How does a nanobody hold on to a surface where charged and greasy side chains lie side by side? This site, on a bacterial nucleotidyltransferase, spans strands and loops in which glutamates and arginines mingle with valines and tryptophans. A binder must cover nonpolar surface without burying charges that have no partner. Nothing here is measured: the structures are predicted, and every verdict on binding is inferred from them.

Target sequence: MTQGLRRLGAPRPVAVCAGPGGVPATISRARVEAVREEWVVEDRWWTGEPVRRRYFELVLADGRDVVVFRELEERRWYEQRG

Starting nanobody: DVQLVESGGGLVNPGGSLRLSCAASGRTFSIRWMGWFRQAPGKEREFVVAISRRGRIEDAVSLEGRFTISRDNAKNTVYLQINSLRPEDTAVYYCASISRRRLISLSDESYYDYWGQGTLVTVSS

Modelled complex:
């Protein structure tokens, strides 16, 4: 049974070391064991400030599943709190 | 091949709610994402929301959380719950799925491999 929090926690900055193609190799010193999914979100229709994010759903070597994204305009990485 | 069939469209009053369904058949095990687009009269088709096989949800920020996607794995069906309906929500709603591409943009319809026929939602003014 899950109680959804409607006001999601804001994404938090996270240190990512990316390998070839910009794919994460480590997240805060944890090695990435697998990439489950990768997708881009673009939302620019209704604002003057487009949002462009490249998301990765990752399995870390310590068994955690995490979602991180790179804000493409700012070139910064964030972990999405879920 | 994957076949998608939408249902649940109709006429509703402003402020009302509607639930759309999209039933998938065929090679459903290959589906990575299922999502909804809509096309209002005279406008380009636009992204609404998508859900991944593992339950990850991405929605269009402009829709203010009024659109909720869910899935029933036993029926290979996704649902779009539309709340607080407004006349601007009048559109043909399309179900679409992604099976093939590794890097994808969820809001770009060109990445979606399979499409349903659409279901019309009309919100009276």
């Amino acid at each position: 049974m899950t109680q959804g929090l409607r006001r999601l926690g804001a994404p938090r900055p996270v240190a990512v070391c990316a390998g070839p193609g910009g794919v994460p190799a480590t997240i805060s010193r944890a090695r990435v064991e697998a990439v489950r999914e990768e997708w881009v979100v673009e939302d620019r229709w209704w604002t003057g400030e487009p949002v462009r994010r490249r998301y990765f759903e990752l399995v870390l070597a310590d068994g955690r599943d995490v979602v991180v994204f790179r804000e493409l305009e700012e070139r910064r990485w964030y972990e999405q709190r879920g | 091949d994957v076949q998608l069939v939408e249902s649940g469209g109709g006429l509703v009053n402003p402020g009302g709610s509607l639930r759309l369904s999209c039933a998938a058949s065929g090679r459903t095990f290959s589906i990575r994402w299922m999502g909804w687009f809509r096309q209002a009269p005279g406008k380009e088709r636009e992204f609404v929301v998508a859900i991944s096989r593992r339950g990850r949800i991405e929605d269009a920020v402009s829709l203010e959380g009024r659109f909720t996607i869910s899935r029933d794995n036993a029926k290979n069906t996704v649902y779009l719950q539309i709340n607080s309906l407004r006349p601007e929500d009048t559109a043909v709603y399309y179900c679409a799925s992604i099976s093939r591409r590794r890097l994808i943009s969820l809001s770009d319809e060109s990445y979606y491999d399979y499409w349903g026929q659409g279901t019309l939602v009309t919100v009276s003014s």

Residues are numbered sequentially along each chain, not by an antibody scheme. Each trial alters the incumbent, the best design so far. At first that is the starting nanobody, which has no reliable predicted placement on the target.

What does I104->P + S105->V do in CDR3?

Prediction: The variant far outperforms the start in silico and becomes the incumbent. Binder P104 now rests against target W39 and forms a backbone hydrogen bond with target V40, while binder V105 lies against target V40 and E42. Proline restricts the backbone and valine favors extended conformations, so together they may shape the loop to fit this strand. Their separate contributions are unknown.

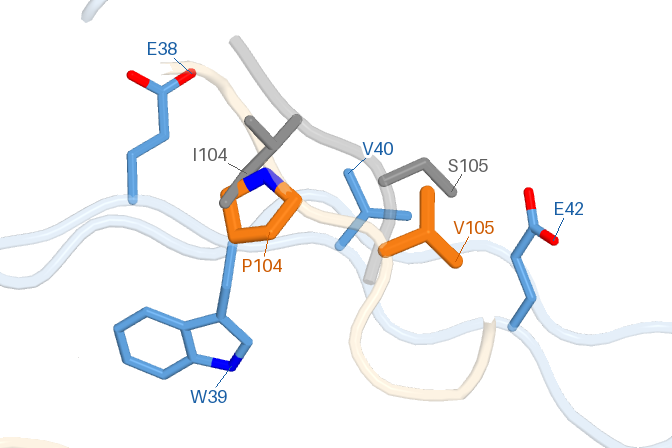
I104->P + S105->V near target E38, W39, V40 and E42, with old side chains in gray, new ones in orange and target residues in blue. The close-ups each come from a single predicted structure, whose polar contacts are dashed; the text follows the consensus of the predictions, so the two can differ.

How does R32->H + I57->T fare, across CDR1 and CDR2?

Prediction: It is a much poorer predicted binder. In the incumbent, binder R32 makes a salt bridge with target E37 and binder I57 touches target G4, but the variant has no dependable pose. Histidine is shorter than arginine and mostly neutral, so losing the bridge is a plausible cause, though neither change is tested alone.

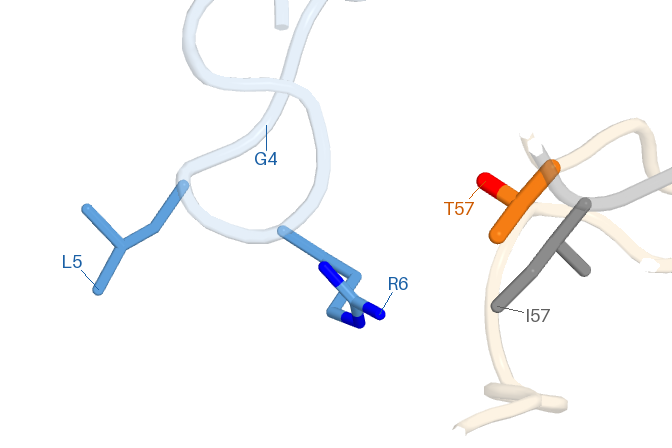
I57->T beside target G4, L5 and R6.

What comes of W33->K + I57->S?

Prediction: This pair underperforms badly in silico. Binder W33 hydrogen-bonds to target E37 and lies against both E37 and W39, while binder I57 meets target G4. With both replaced, the nanobody cannot be placed with confidence. Lysine could complement a glutamate, but it lacks the broad ring of tryptophan, which may matter more here. The serine's share is unknown.

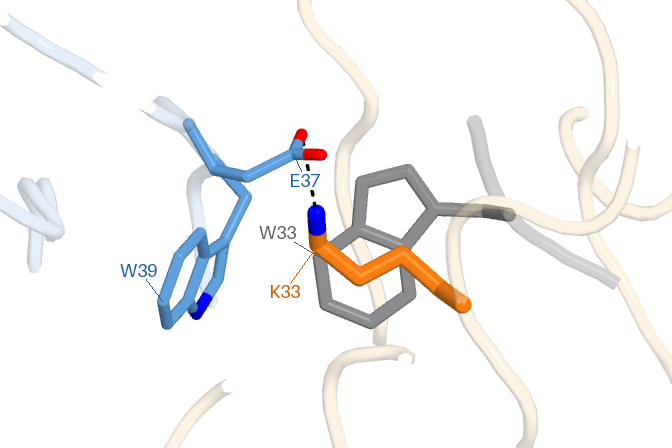
W33->K with target E37 and W39.

And R32->D + R54->K?

Prediction: Computed binding is far poorer. Binder R32 pairs with target E37, and binder R54 bridges to target E57 and D65 while lying against the like-charged target R36. No convincing pose survives the changes. Aspartate would set a negative charge near E37, and lysine keeps its charge but lacks arginine's flat, hydrogen-bonding head. Either could be responsible.

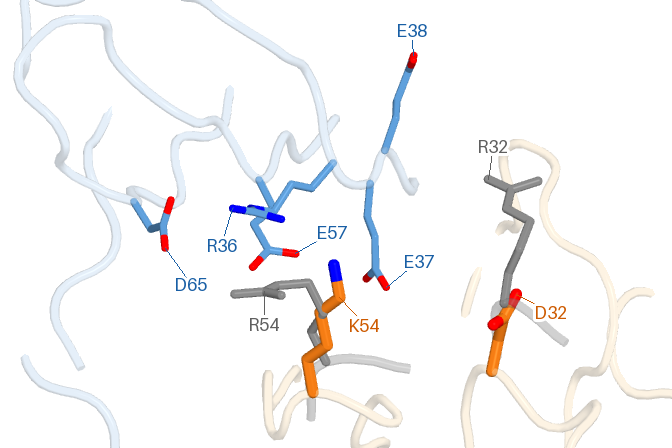
R32->D + R54->K among target R36, E37, E38, E57 and D65.

Where does G55->V + I57->V lead, in CDR2?

Prediction: The variant underperforms the incumbent in silico. Binder G55 gives up a backbone hydrogen bond with target L5, and position 57 leaves target G4. In a shifted pose, both valines meet target W39, and V55 also touches target E57. Binder S107 gains a hydrogen bond to the target E42 backbone, but binder R56 loses target W39, V67 and its salt bridge with E57. The new packing apparently does not repay this disruption.

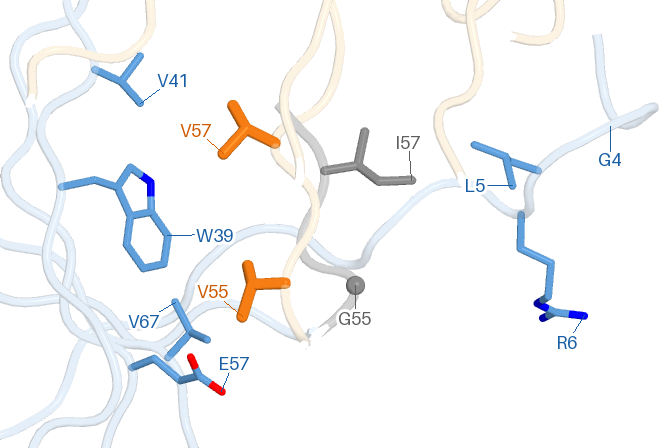
G55->V + I57->V with target G4, L5, R6, W39, V41, E57 and V67.

What happens with L103->T + L106->R in CDR3?

Prediction: The result is a far poorer predicted binder. Binder L103 nestles against target E38, W39, V40 and R54, while binder L106 covers target W39 and shares a backbone hydrogen bond with V40. The variant finds no trustworthy pose. Both changes bring polar groups to a largely nonpolar contact, which probably explains the loss without showing which costs more.

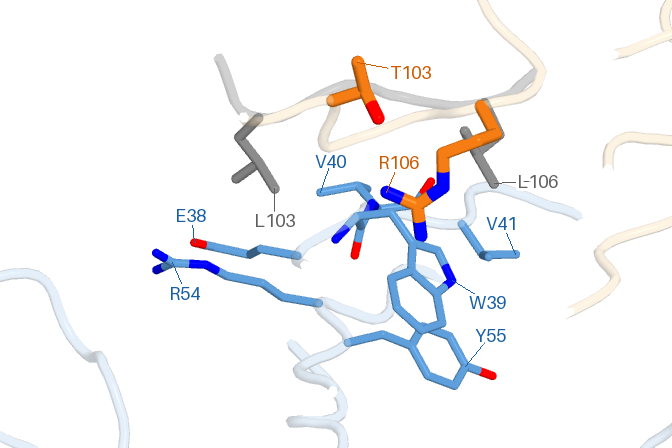
L103->T + L106->R, laid onto the incumbent's pose, with target E38, W39, V40, V41, R54 and Y55.

What about E58->M alone, in CDR2?

Prediction: In silico, it underperforms. Binder E58 has a salt bridge with target R7 and a hydrogen bond to target W39, and it lies against W39 and V41. Methionine keeps that packing and reaches target Y55, but makes neither polar bond. The pose moves, taking binder I57 off target G4 and letting binder S107 hydrogen-bond to the target E42 backbone. A long side chain that gives no polar return may fit poorly here.

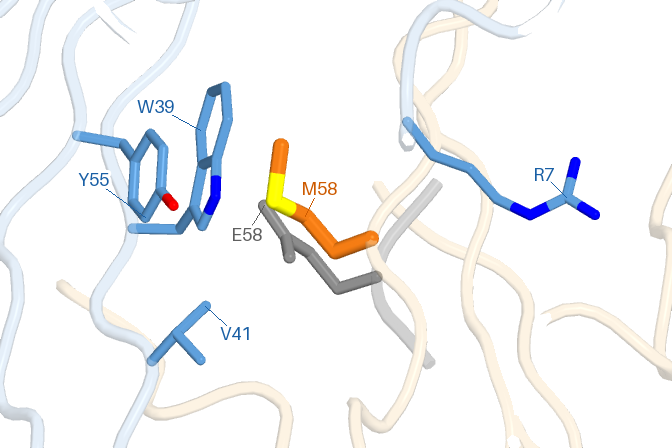
E58->M near target R7, W39, V41 and Y55.

How does I57->G + S107->R compare?

Prediction: It outperforms the incumbent in silico and takes its place. Binder S107 only grazes target E42, whereas R107 forms a salt bridge with it and lies along both E42 and W45. Arginine suits an acid next to an aromatic ring, so it is the likelier source of the gain, though it is not isolated. Binder G57 has no steady contact, and binder R56 loses target V67 and its bridge to target E57. The packing of I57 on target G4 is evidently dispensable in this combination.

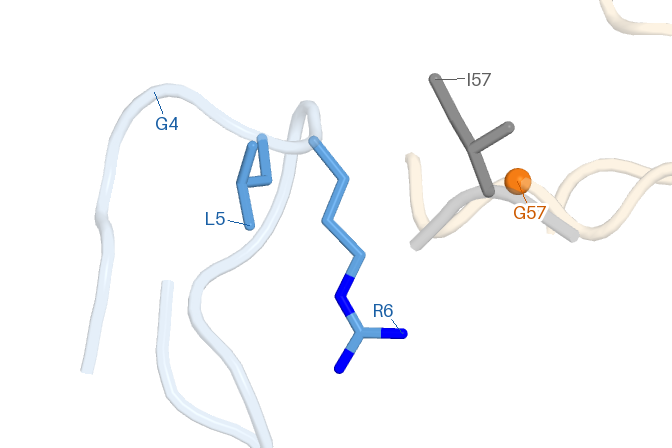
I57->G beside target G4, L5 and R6.

What does E58->A do to this design?

Prediction: It gives a better predicted binder, and the change is carried forward. In the incumbent, binder E58 hydrogen-bonds to target W39 and touches W39 and V41. Alanine keeps only V41, yet its neighbors gain: binder I51 meets target L5, binder R54 hydrogen-bonds to the target R36 backbone, and the backbone of binder G55 bonds to target Q3. Given the methionine result, small size rather than mere loss of charge seems to let CDR2 settle.

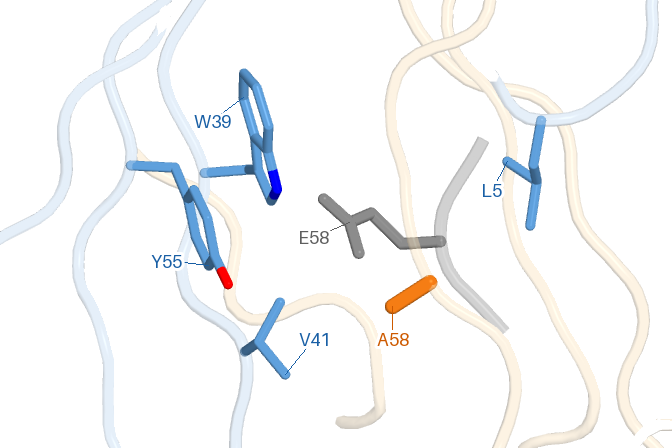
E58->A with target L5, W39, V41 and Y55.

What follows from L106->A in CDR3?

Prediction: The variant falls far below the incumbent in computed binding. Binder A106 retains the backbone hydrogen bond with target V40 but no longer reaches target W39, and binder R54 loses its bond to the target R36 backbone. Since this is the only change, the leucine side chain itself matters, most likely by covering the tryptophan.

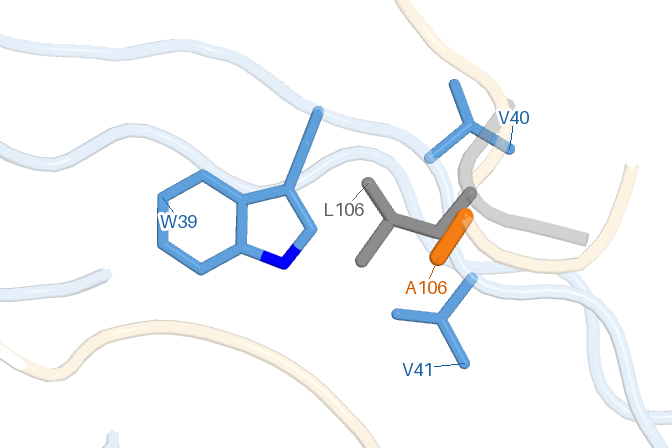
L106->A next to target W39, V40 and V41.

How does I51->R + L106->R turn out?

Prediction: It underperforms by a wide margin in silico. Binder I51 in CDR2 rests on target G4 and L5, and binder L106 rests on target W39 while bonding to the V40 backbone. With arginine at both, the pose becomes unreliable. Charges at these nonpolar contacts are probably costly, which agrees with the earlier trial containing R106 but leaves the effect of R51 unresolved.

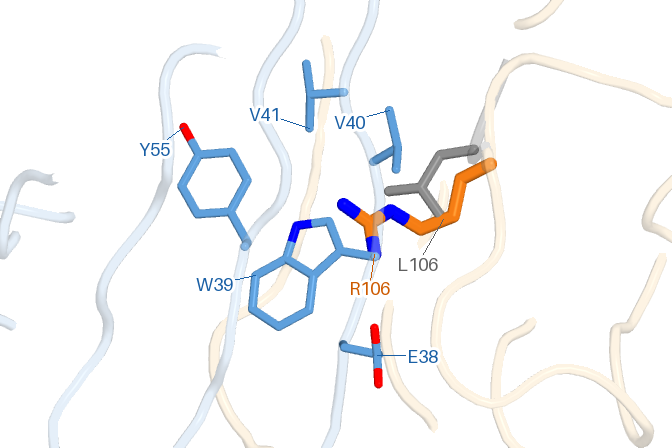
L106->R, laid onto the incumbent's pose, with target E38, W39, V40, V41 and Y55.

And W33->A by itself, in CDR1?

Prediction: This is a much poorer predicted binder. Alanine can supply neither binder W33's hydrogen bond to target E37 nor its packing against E37 and W39, and no credible pose remains. The single change shows that the modelled interface depends on this tryptophan, perhaps because one ring does both polar and nonpolar work.

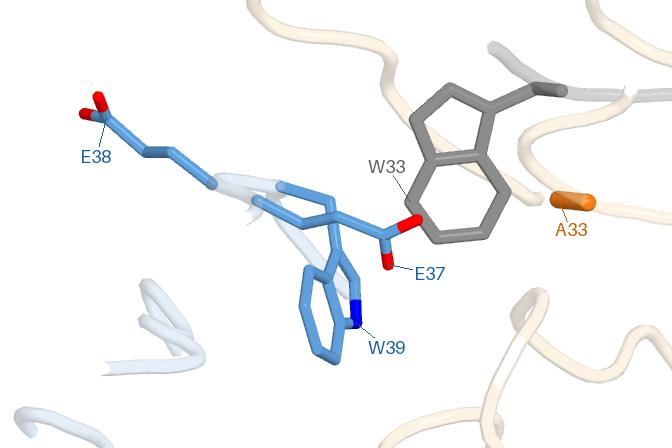
W33->A near target E37, E38 and W39.

What is the effect of R54->H + R56->Q in CDR2?

Prediction: The pair underperforms heavily in silico. Both binder arginines form salt bridges with target E57, despite lying near target R36 and R6, respectively. H54 still touches R36 but loses the bond to its backbone, Q56 still touches target W39, E57 and V67, and neither bridge remains. Binder G55 and D72 let go of target R6 and T2, while binder I69 and N73 gain backbone bonds with target L5 and M1. Pairing with the acid seems worth more than relief from nearby like charges.

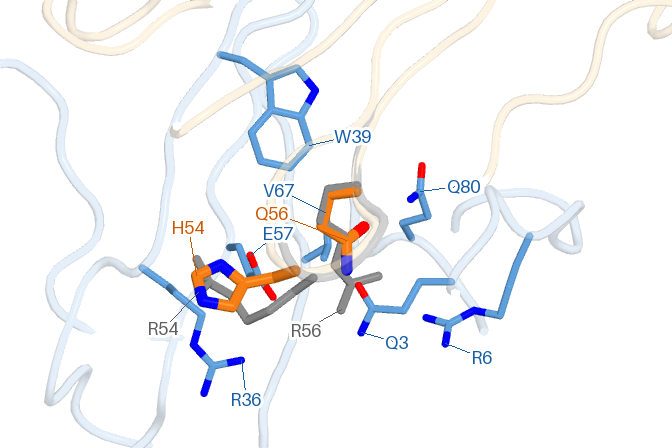
R54->H + R56->Q among target Q3, R6, R36, W39, E57, V67 and Q80.

What does A50->L bring to CDR2?

Prediction: Modelled binding is poorer. Alanine and leucine alike only brush target L5, so the local contacts do not explain the result. Elsewhere, binder R54 trades its bond to the target R36 backbone for a salt bridge with target E37, and binder A58 leaves target V41. The added bulk may disturb the loop indirectly.

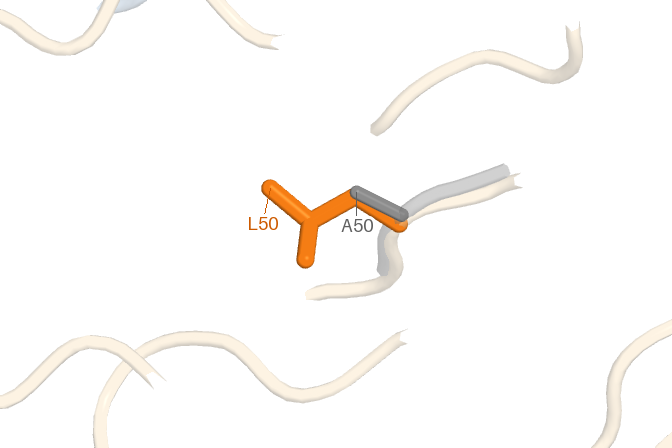
A50->L, with no target residue close enough to be drawn.

How does V105->M + R107->H do in CDR3?

Prediction: The incumbent far outperforms it in silico. Binder M105 keeps target V40 but loses E42. Binder H107 touches target V41 and E42 and bonds to the E42 backbone, but lacks arginine's salt bridge and its contact with target W45. Binder G57 and S62 gain hydrogen bonds to target Q80 and D43, while CDR2 loses contacts with target L5 and R6. A weaker hold around E42 is a plausible cause, though the two changes cannot be separated.

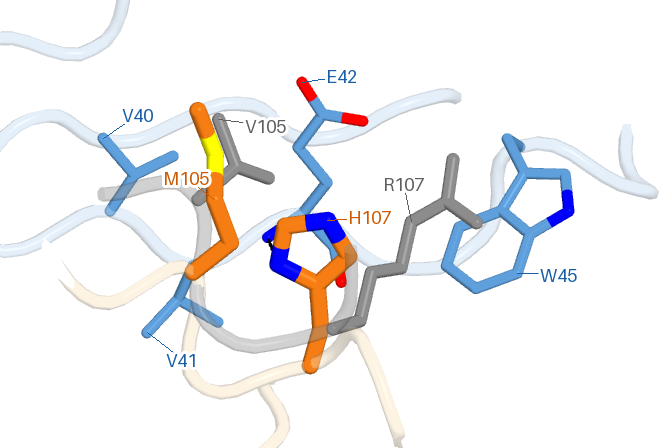
V105->M + R107->H with target V40, V41, E42 and W45.

What about R53->Y + L106->I?

Prediction: The variant is a far poorer predicted binder. Binder position 53 hardly meets target Q3 with either residue. Binder I106 keeps target W39 and the V40 backbone bond and adds V41, and binder R107 gains a bond to the target E42 backbone. However, binder R54, A58 and V61 lose contacts with target R36, V41 and D43, respectively. Isoleucine's branching may unsettle the fit, but the contacts at the changed positions do not account for so large a drop, and tyrosine may contribute.

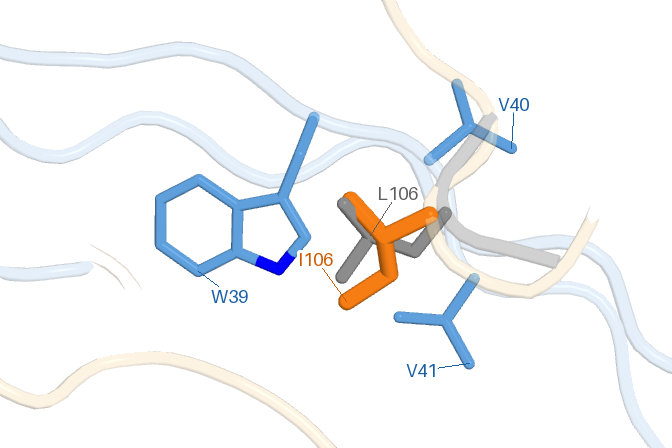
L106->I beside target W39, V40 and V41.

Which design is best overall?

It carries I57->G + E58->A + I104->P + S105->V + S107->R. It far outperforms the start in silico and has a confidently predicted interface.

Final sequence: DVQLVESGGGLVNPGGSLRLSCAASGRTFSIRWMGWFRQAPGKEREFVVAISRRGRGADAVSLEGRFTISRDNAKNTVYLQINSLRPEDTAVYYCASISRRRLPVLRDESYYDYWGQGTLVTVSS

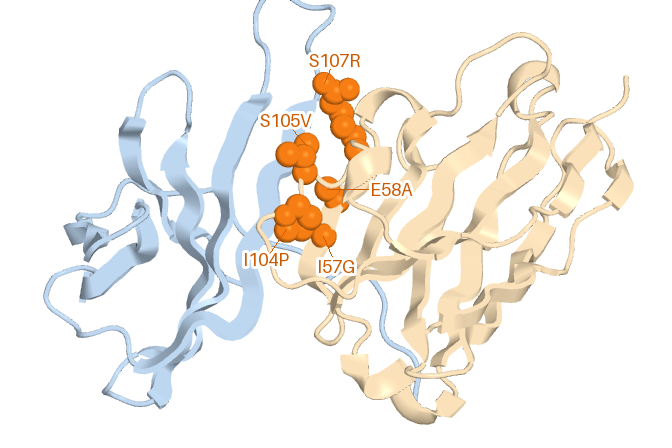
The whole final complex, with the target in pale blue, the binder in pale orange and side chains that differ from the start as orange spheres.

What does this target want from a binder?

The predictions favor nonpolar cover for target W39 and V40, combined with backbone pairing along their strand. Binder L103, P104, V105 and L106 provide this from CDR3, joined by W33, which also hydrogen-bonds to target E37. Single changes give the clearest support for tryptophan at 33, leucine at 106 and a small residue at 58.

Around that center, the predictions favor arginines facing the target's acids: binder R32 with E37, R54 and R56 with E57, and R107 with E42 beside W45. The evidence for these comes from paired changes. Binder I51, G55 and nearby framework residues hold the target's N-terminal loop, and position 57 can do without a side chain.

The computed results argue against shrinking binder W33 or L106, putting polar groups on the nonpolar CDR3 contacts, exchanging the bridging arginines, and adding bulk at binder positions 50, 55 or 58.